Target, LY86 protein from Bos: MKGFAAALLIWTLLSPRRAGGEAWPTHTACRNGNLQVLYQSCDPLQDFGFSVDQCARQLKPNINIRFGMVLREDIEQLFLDVALFSKGLSILNFSYPVCEVDLPKFSFCGRRKGEQIYYAGPINNPGFEIPEGDYQVLLELYNQDHATVACANATVLYS

Starting design, a 63-residue minibinder: QSRFLRRFREFVEQFEENLERLRERFEENGEDDEEEFEEMLEIFFKFFRIALYIFLFFEEQNQ

Computed backbone of the complex, before any changes:
């Protein structure tokens, strides 16, 4: 928590608010050996913080992720869209409802515009093995009014 | 539980749509790309398995 929170605070203080013209910086979410995960915000209005505590071909069962941002939209409901690409070809697209009105799955569900949210916790996995190759992953979070909450263009490099 | 079953059905339907899109692209590119199509299918199913576990993880947060 301390390292992520401090890094997020430093990032927001050192990065000017962007208003058109320039792309957000590319961040390294994790890097180890032959595997590297990079991301860049595709939301023209804000950047966000994200990190992963594992970066290995063979993932251990508990992957701890951290992300943080200030909400520009209410999130009574929150939806995640994922698009995976390999060699410019769309391989897999799917959507999932992360926050539903009557099921508070996560503590950040139901938060209001202007509030700061943090998530730090495990994603359980049975020992995923990341396929070799380079992949692009587009992730978008939308609320109940179809307003973008966060957008990430991620690159997974594994050779 | 009918909510879980509805969400699971929707998830599976998305998978089926993605698979059909991959098949259509192979047909458009011709049969001489069969080895590349098989490679793409292998990647598709590996990532689908990851997506399925993430789906199940999110469903566990409801319970």
């Amino acid at each position: 928590m301390k390292g992520f929170a401090a890094a997020l605070l430093i990032w927001t203080l050192l990065s000017p608010r962007r208003a058109g013209g320039e792309a957000w910086p590319t961040h390294t979410a994790c890097r180890n050996g032959n595997l590297q995960v990079l991301y860049q915000s595709c939301d023209p209005l804000q950047d966000f913080g994200f990190s992963v505590d594992q970066c290995a071909r063979q993932l251990k069962p508990n992957i701890n992720i951290r992300f943080g941002m200030v909400l520009r939209e209410d999130i009574e409901q929150l939806f995640l869209d994922v698009a995976l690409f390999s060699k410019g070809l769309s391989i897999l697209n799917f959507s999932y409802p992360v926050c539903e009105v009557d099921l508070p799955k996560f503590s950040f569900c139901g938060r209001r515009k202007g509030e700061q949210i943090y998530y730090a916790g495990p994603i359980n996995n049975p020992g995923f093995e990341i396929p070799e190759g380079d992949y692009q992953v587009l992730l978008e979070l939308y609320n109940q009014d179809h307003a973008t909450v966060a957008c990430a263009n991620a690159t997974v490099l594994y050779s | 539980q009918s909510r879980f079953l509805r969400r699971f059905r929707e998830f599976v339907e998305q998978f089926e749509e993605n698979l059909e899109r991959l098949r259509e692209r192979f047909e458009e590119n011709g049969e001489d790309d069969e080895e590349e199509f098989e490679e793409m299918l292998e990647i598709f199913f590996k990532f689908f398995r990851i997506a399925l576990y993430i789906f199940l993880f999110f469903e566990e947060q409801n319970q």

The site on LY86 is a set of strands presenting L84, I91, L92, F94, Y96 and Y135, bordered by one loop carrying E100, K105 and F106 and another carrying P126, F128 and P131. The binder's first helix runs along the strand from S90 to S95, while its second covers the hydrophobic face and reaches both loops. Residues numbered 80 or higher here are the target's, and the rest are the binder's. All structures and outcomes are computed rather than measured.

The first mutant puts F58Y and E59D in the binder and is predicted to bind more poorly than the starting design. Near the end of helix 2, F58 rests against Y96 and F106, and E59 hydrogen bonds to Y96. The new Y58 keeps F106 and bonds to the P122 backbone, while the shorter D59 forms a salt bridge with K105. Both leave Y96, and F57 comes off I123, so the new polar contacts probably fail to repay the lost packing. The starting design stays.

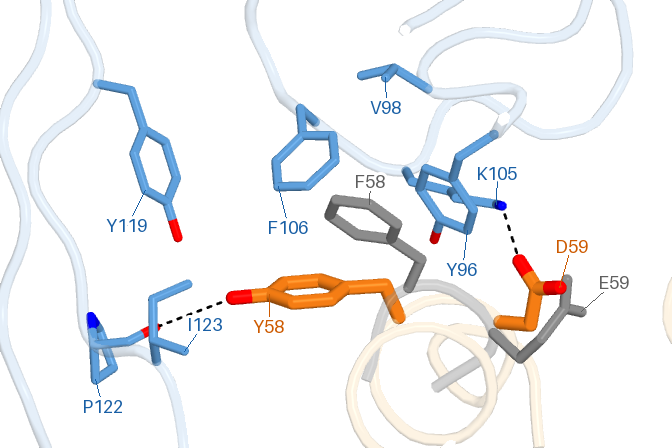
F58Y and E59D near target Y96, K105, F106 and P122, with old side chains gray, new ones orange and target residues blue. Only one of the repeated predictions is pictured each time, with dashes for its possible hydrogen bonds; a bond that most other predictions lack is treated as absent in the text.

The L22F, F47V and F55I mutant's predicted binding falls far below that of the starting design. F47 had sat among L84, P131 and Y135, F55 had leaned on Y96, and L22 had only grazed S90 and I91. No reliable pose emerges, so there are no new contacts to inspect. Replacing two helix 2 rings with smaller, beta-branched side chains could cost both surface coverage and helix stability, but the substitutions cannot be judged separately. None is kept.

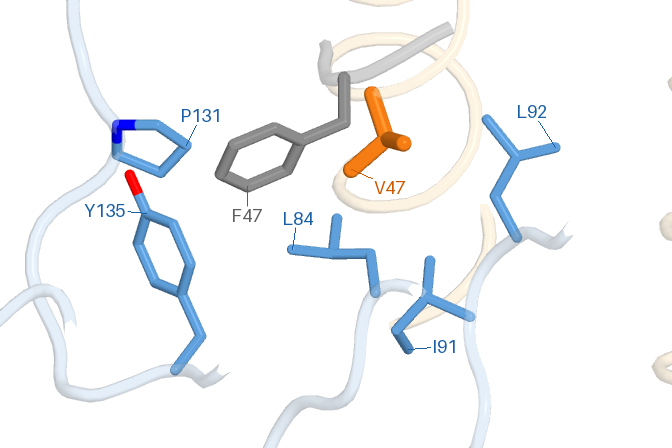
F47V with target L84, I91, L92, P131 and Y135.

The R7Y and F57E mutant roughly keeps its predicted affinity. In helix 1, R7 had paired with E100 while lying near the like charge of K105, whereas Y7 finds no lasting partner. The neighboring R6 takes over the salt bridge. In helix 2, E57 trades packing against I123 for a hydrogen bond to N124, and I54 covers I123 instead. These handovers may explain the even result, and the starting design remains the best so far.

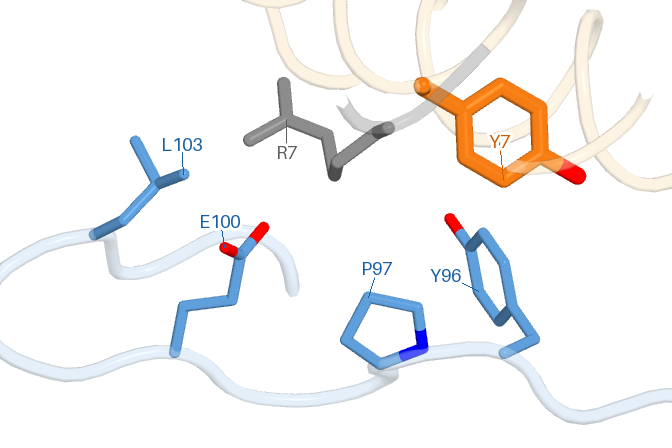
R7Y beside target Y96, P97, E100 and L103.

For R7M, L22F and R25L, the model indicates essentially unaltered binding. All three lie in helix 1. M7 gives up the E100 salt bridge and lies against P97, F22 only brushes I91, and L25 cannot make the hydrogen bond that R25 donated to the S90 backbone. Neither arginine seems essential. L22F is tolerated in this company, which points toward F47V or F55I as the source of the earlier loss. The mutant is not adopted.

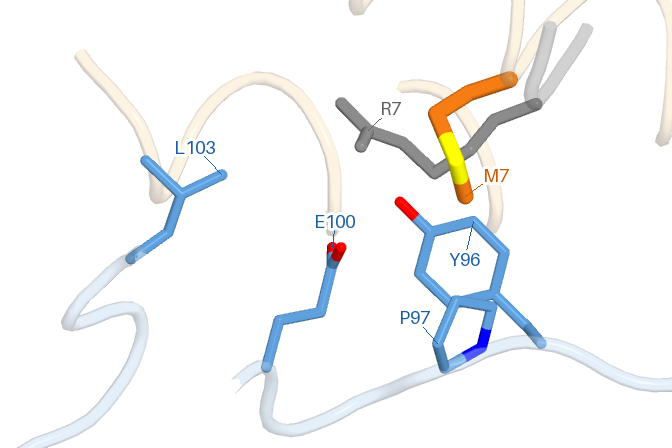
R7M beside target Y96, P97, E100 and L103.

There is reason to expect that R21H with Y53F makes binding neither much stronger nor much weaker. R21 in helix 1 had only a glancing contact with N93, so H21 gives up little by missing the target. In helix 2, F53 holds P126 and F128 as the tyrosine did and also lies against N124 and N125. The ring appears to matter more than the hydroxyl on this loop. The starting design is retained.

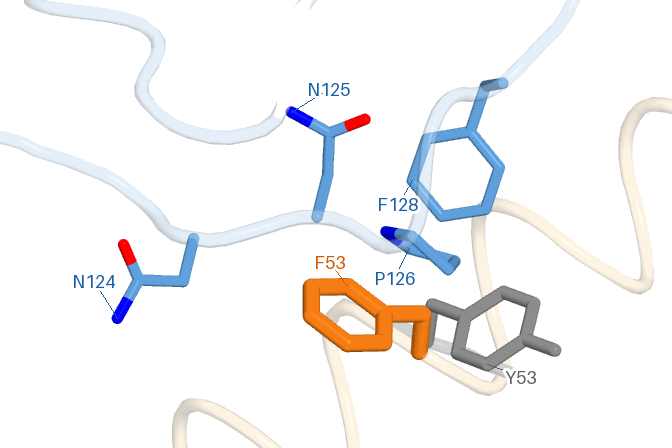
Y53F with target N124, N125, P126 and F128.

Here is what Y53W, F58E and Q61D do to this binder: they sharply lower its predicted affinity. Y53 had contacted P126 and F128, F58 had covered Y96 and F106, and Q61, just past helix 2, had lain against K105 and F106. The mutant cannot be placed on the target with confidence and is dropped. Burying a carboxylate between aromatic rings at position 58 is a plausible cost, although the bulkier W53 or the added charge of D61 may contribute.

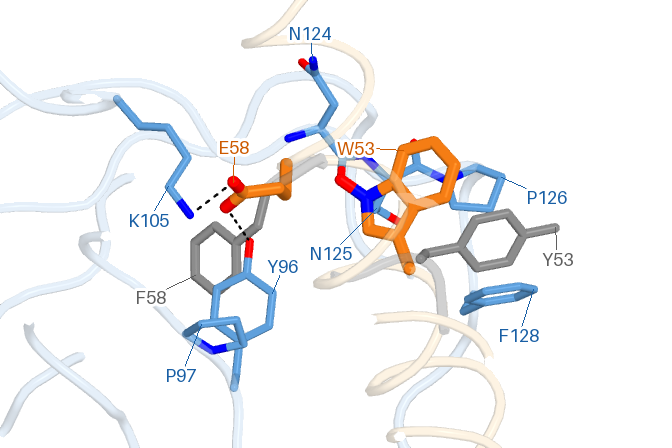
Y53W and F58E with target Y96, K105, P126 and F128.

L22I and F47W in the binder give what is predicted to be a better binder than the starting design. W47 occupies the same site as the phenylalanine, among L84, P131 and Y135, and its larger ring may fill that hydrophobic surface more completely. I22 only skims I91, which makes W47 the likelier contributor, though it is not tested alone. Farther along helix 2, F57 gains F106 and F58 gains V98. Both substitutions are carried forward in the best design so far.

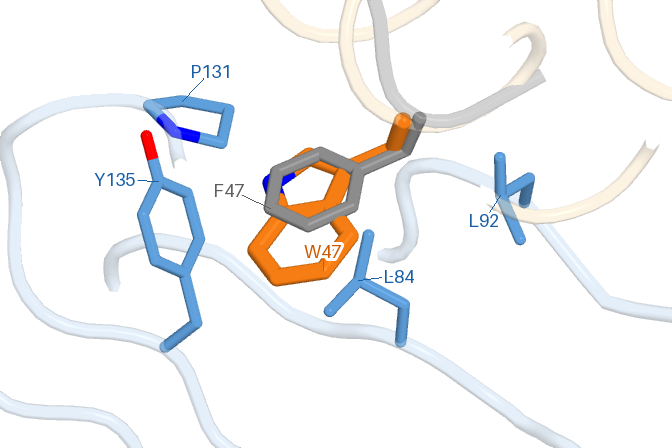
F47W among target L84, L92, P131 and Y135.

The F11Y and F44L mutant underperforms the best design so far in modelled binding. F11 in helix 1 had spanned F94 and Y96, but Y11 reaches only F94. In helix 2, the smaller L44 keeps L92 and lets go of I91. F15 also leaves L92 and F94, and Q14 loses its hydrogen bond to the S95 backbone. New contacts elsewhere with I91 and Y96 apparently do not offset this looser fit along the strand. Neither substitution is kept.

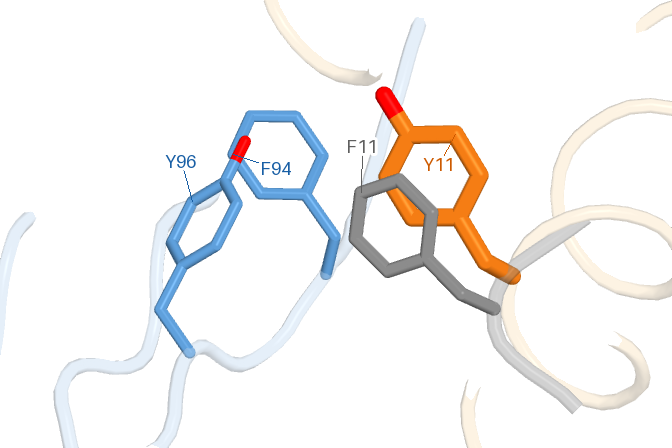
F11Y near target F94 and Y96, with the old binder laid onto the new pose.

The R3M, I50Y and Y53H mutant loses predicted affinity. At the start of helix 1, M3 gives up the arginine's salt bridge to D102 and its contact with L103. H53 still meets P126 and F128 but loses the tyrosine's packing and backbone hydrogen bonds at N124 and N125. Y50 keeps the isoleucine's contact with F128, bonds to that residue's backbone and adds P126. The losses may outweigh these gains, and the mutant is set aside.

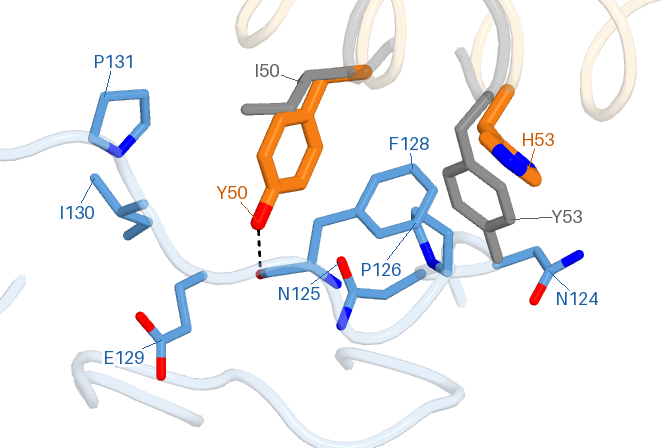
Y53H and I50Y along target N124, N125, P126, F128 and P131.

The model's output for N18Q, M40E and F55L is greatly impaired binding. N18, in the middle of helix 1, had hydrogen bonded to both the backbone and side chain of N93, whereas the longer Q18 bonds to the backbone of S90 and I91. M40 in helix 2 had rested on I91, and the charged E40 makes no stable contact. L55 still touches Y96. Shifted hydrogen bonding and a charge near a hydrophobic patch are both plausible causes. All three are discarded.

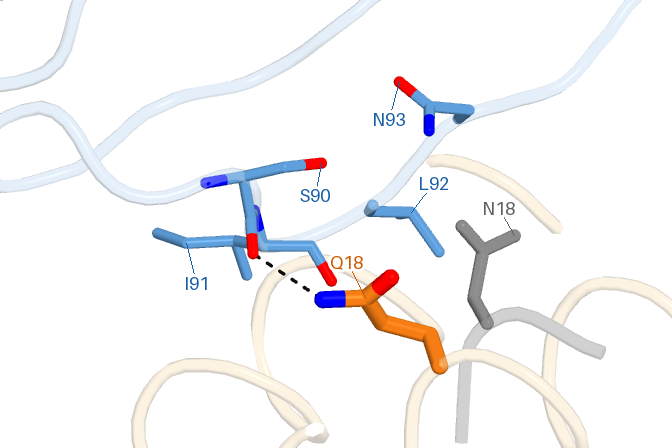
N18Q alongside target S90, I91, L92 and N93.

M40I, R49M and F58G together are expected to make binding much weaker. I40 barely reaches I91, and M49 barely reaches F128, where their predecessors had packed. G58 makes a backbone hydrogen bond to Y96 but has no side chain to cover Y96, V98 and F106. The pose shifts, with F15 leaving L92 and F94 and F44 leaving L92. Glycine probably removes an anchor and may also loosen the helix end. The best design so far is unchanged.

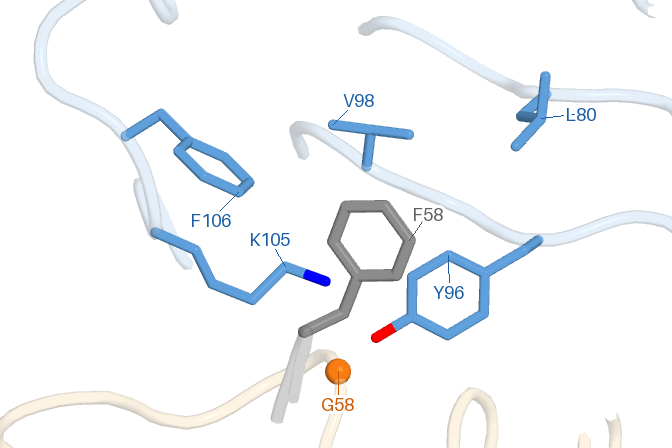
F58G with target L80, Y96, V98, K105 and F106.

What R7A, R25I and F55H do in the model is lower the binder's affinity. R7 only grazes L103 in the best design so far, and I25 keeps the arginine's contact with L89, so little is lost directly at either position. H55 touches F94 as well as Y96, but its more polar ring may suit that aromatic surface less well than phenylalanine. Elsewhere, R3 loses its salt bridge to D102, and F15 comes away from L92 and F94. These substitutions are not kept.

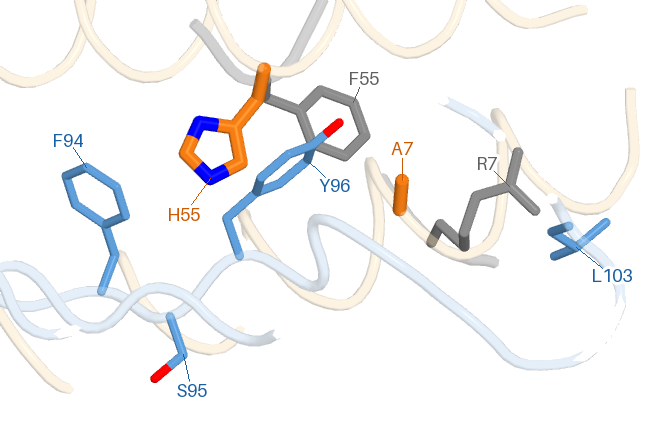
F55H and R7A with target F94, S95, Y96 and L103.

With E13R, F15M and A51M, the binder is predicted to bind better than the best design so far. M15 preserves the phenylalanine's contacts with L92 and F94. From helix 2, M51 reaches L92, whereas the alanine had touched F94, and Q14 moves its packing from F94 to S95. Two flexible methionines may fit around L92 better than a rigid ring and a methyl group. Position 13 has no lasting target contact either way, so contacts explain no role for it. All three are carried forward.

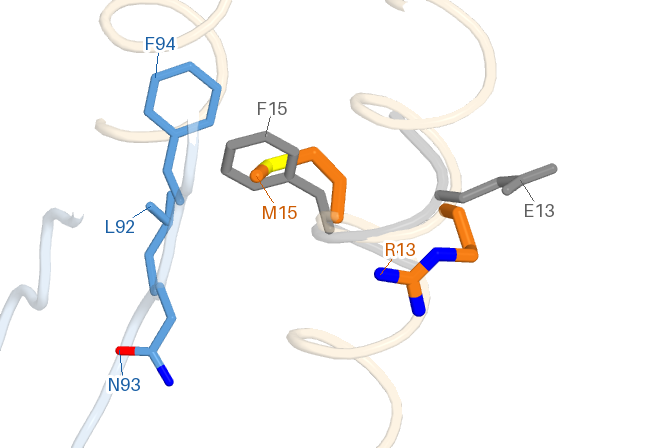
F15M and E13R with target L92, N93 and F94.

Computed binding for the F11Y, R49Y and F55L mutant trails that of the best design so far. Y11 keeps F94, Y49 reaches F128 where the arginine had no steady partner, and L55 adds F94 to its contact with Y96. These local contacts do not explain the decline. The cost may be indirect, since M51 leaves L92 and F58 loses a contact with L80. The mutant is dropped.

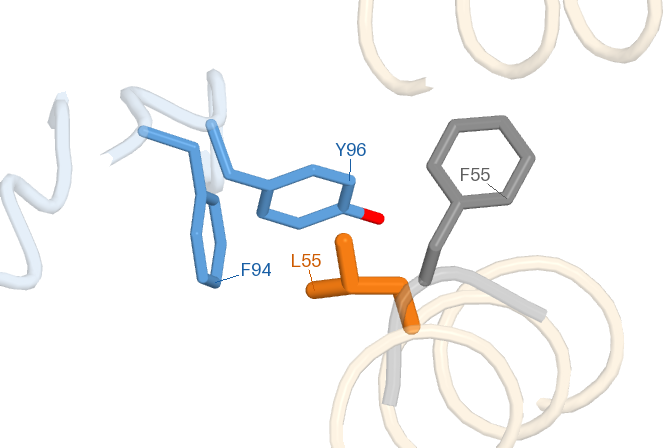
F55L next to target F94 and Y96.

The R7H, M40A and F58L mutant gains predicted affinity. R7 had been contacting Y96 and pairing with E100, while H7 lies on P97 and holds E100 through a hydrogen bond. L58 gives up L80 and V98 but keeps Y96 and F106 and adds a backbone hydrogen bond to K105. A40 largely withdraws from L89 and I91, which F26 and I22 now contact, respectively. The small alanine may let helix 1 settle closer, though no substitution can be credited alone. This becomes the best design so far.

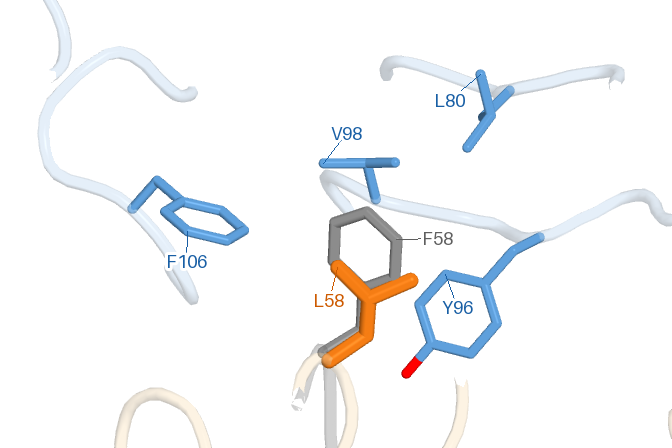
F58L among target L80, Y96, V98 and F106.

For I22R and F26I, the model returns severely impaired binding. These are the helix 1 positions that have just come to rest on I91 and L89, and no trustworthy pose is found for the mutant. Position 22 has accepted leucine, isoleucine and, in one combination, phenylalanine, so a charge beside I91 is a reasonable suspect. Losing the F26 ring could matter as well. Neither substitution is adopted.

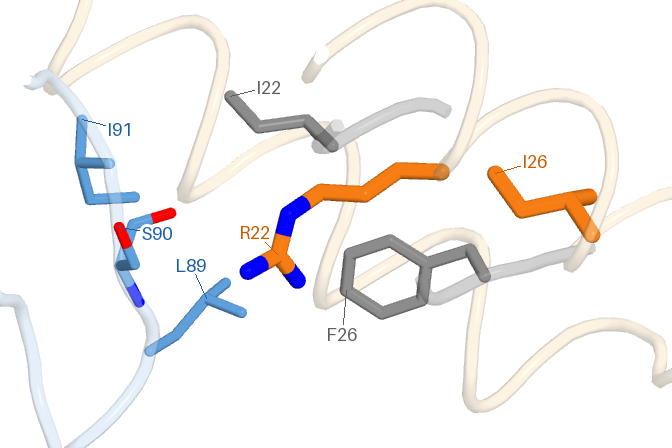
I22R and F26I near target L89, S90 and I91, with the mutant laid onto the earlier design's pose.

There is reason to expect that R49P, F57W and L58F leave binding about as strong as in the best design so far. P49 touches F128 as the arginine did, W57 adds F106 and Y119 to its contact with I123, and F58 regains L80 and V98 without the backbone bond to K105. Meanwhile, I22 and F26 lose I91 and L89. Gains at one end of the interface may be cancelled by losses at the other, or by proline straining helix 2. The mutant is not carried forward.

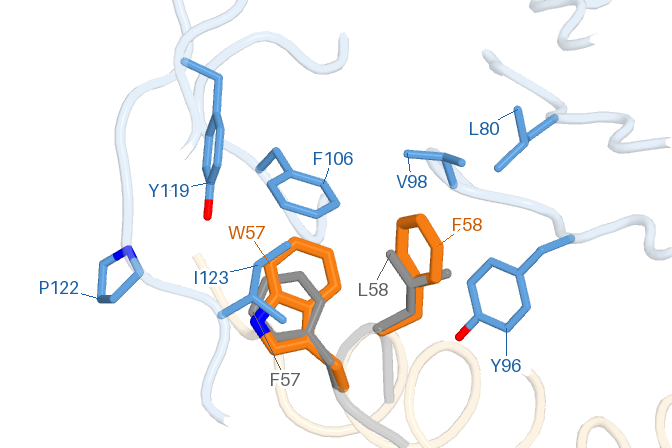
L58F and F57W with target L80, Y96, V98, F106, Y119 and I123.

Here is what Q14F, R21N and I50T do to this binder: they lower its predicted affinity. F14 lies against F94 and S95 but cannot make the glutamine's hydrogen bond to the S95 backbone. The shorter N21 loses the bond that R21 had formed with S90. T50 keeps F128 and bonds to the E129 backbone but gives up P131. I22, R49 and F55 also lose contacts. Poorer hydrogen bonding along the strand and thinner packing on the loop may both contribute, and the mutant is set aside.

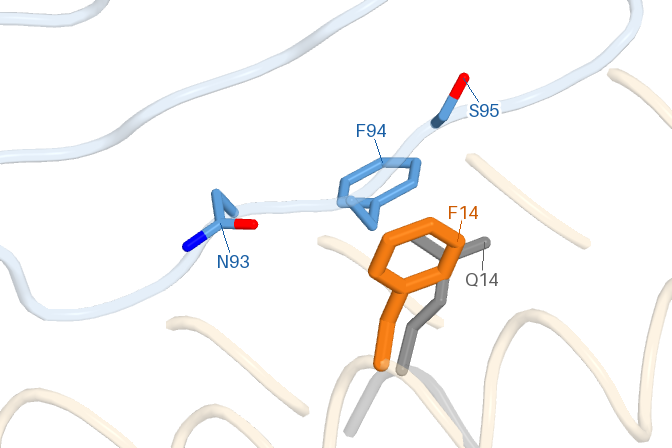
Q14F beside target N93, F94 and S95.

The best design overall carries R7H, E13R, F15M, L22I, M40A, F47W, A51M and F58L. It is predicted to bind far better than the starting design, and its interface is modelled with confidence.

Final design: QSRFLRHFREFVRQMEENLERIRERFEENGEDDEEEFEEALEIFFKWFRIMLYIFLFLEEQNQ

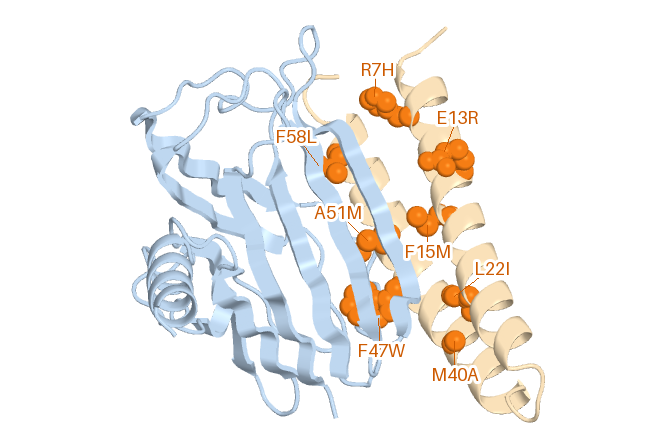
The whole final complex, with the target pale blue, the binder pale orange and side chains that differ from the start as orange spheres.

Against LY86, the predictions favor continuous hydrophobic cover of the strands, with the caveat that every mutant combines substitutions. Helix 2 supplies much of it, through a large aromatic at 47 against L84, P131 and Y135, phenylalanine at 44 on I91 and L92, phenylalanine at 55 on F94 and Y96, and leucine or phenylalanine at 58 against Y96 and F106. The loop around F128 is best served by isoleucine at 50 and tyrosine or phenylalanine at 53. Methionines at 15 and 51 suit L92, F11 covers F94, and hydrophobic residues at 22 and 26 meet I91 and L89, with alanine sufficient at 40.

Around this core, the predictions favor polar side chains that reach the strand backbone, Q14 to S95 and N18 to N93, along with a partner for E100 at 6 or 7. Positions 7 and 57 accept quite varied chemistry. The main things to avoid, each seen in a mutant with a large predicted loss, are charge at 22, 40 or 58, glycine at 58, valine at 47 and a longer amide at 18. Every mutant that replaces F11, I50 or F55 also fares worse, and new contacts are no assurance of a predicted gain when existing packing is given up to make them.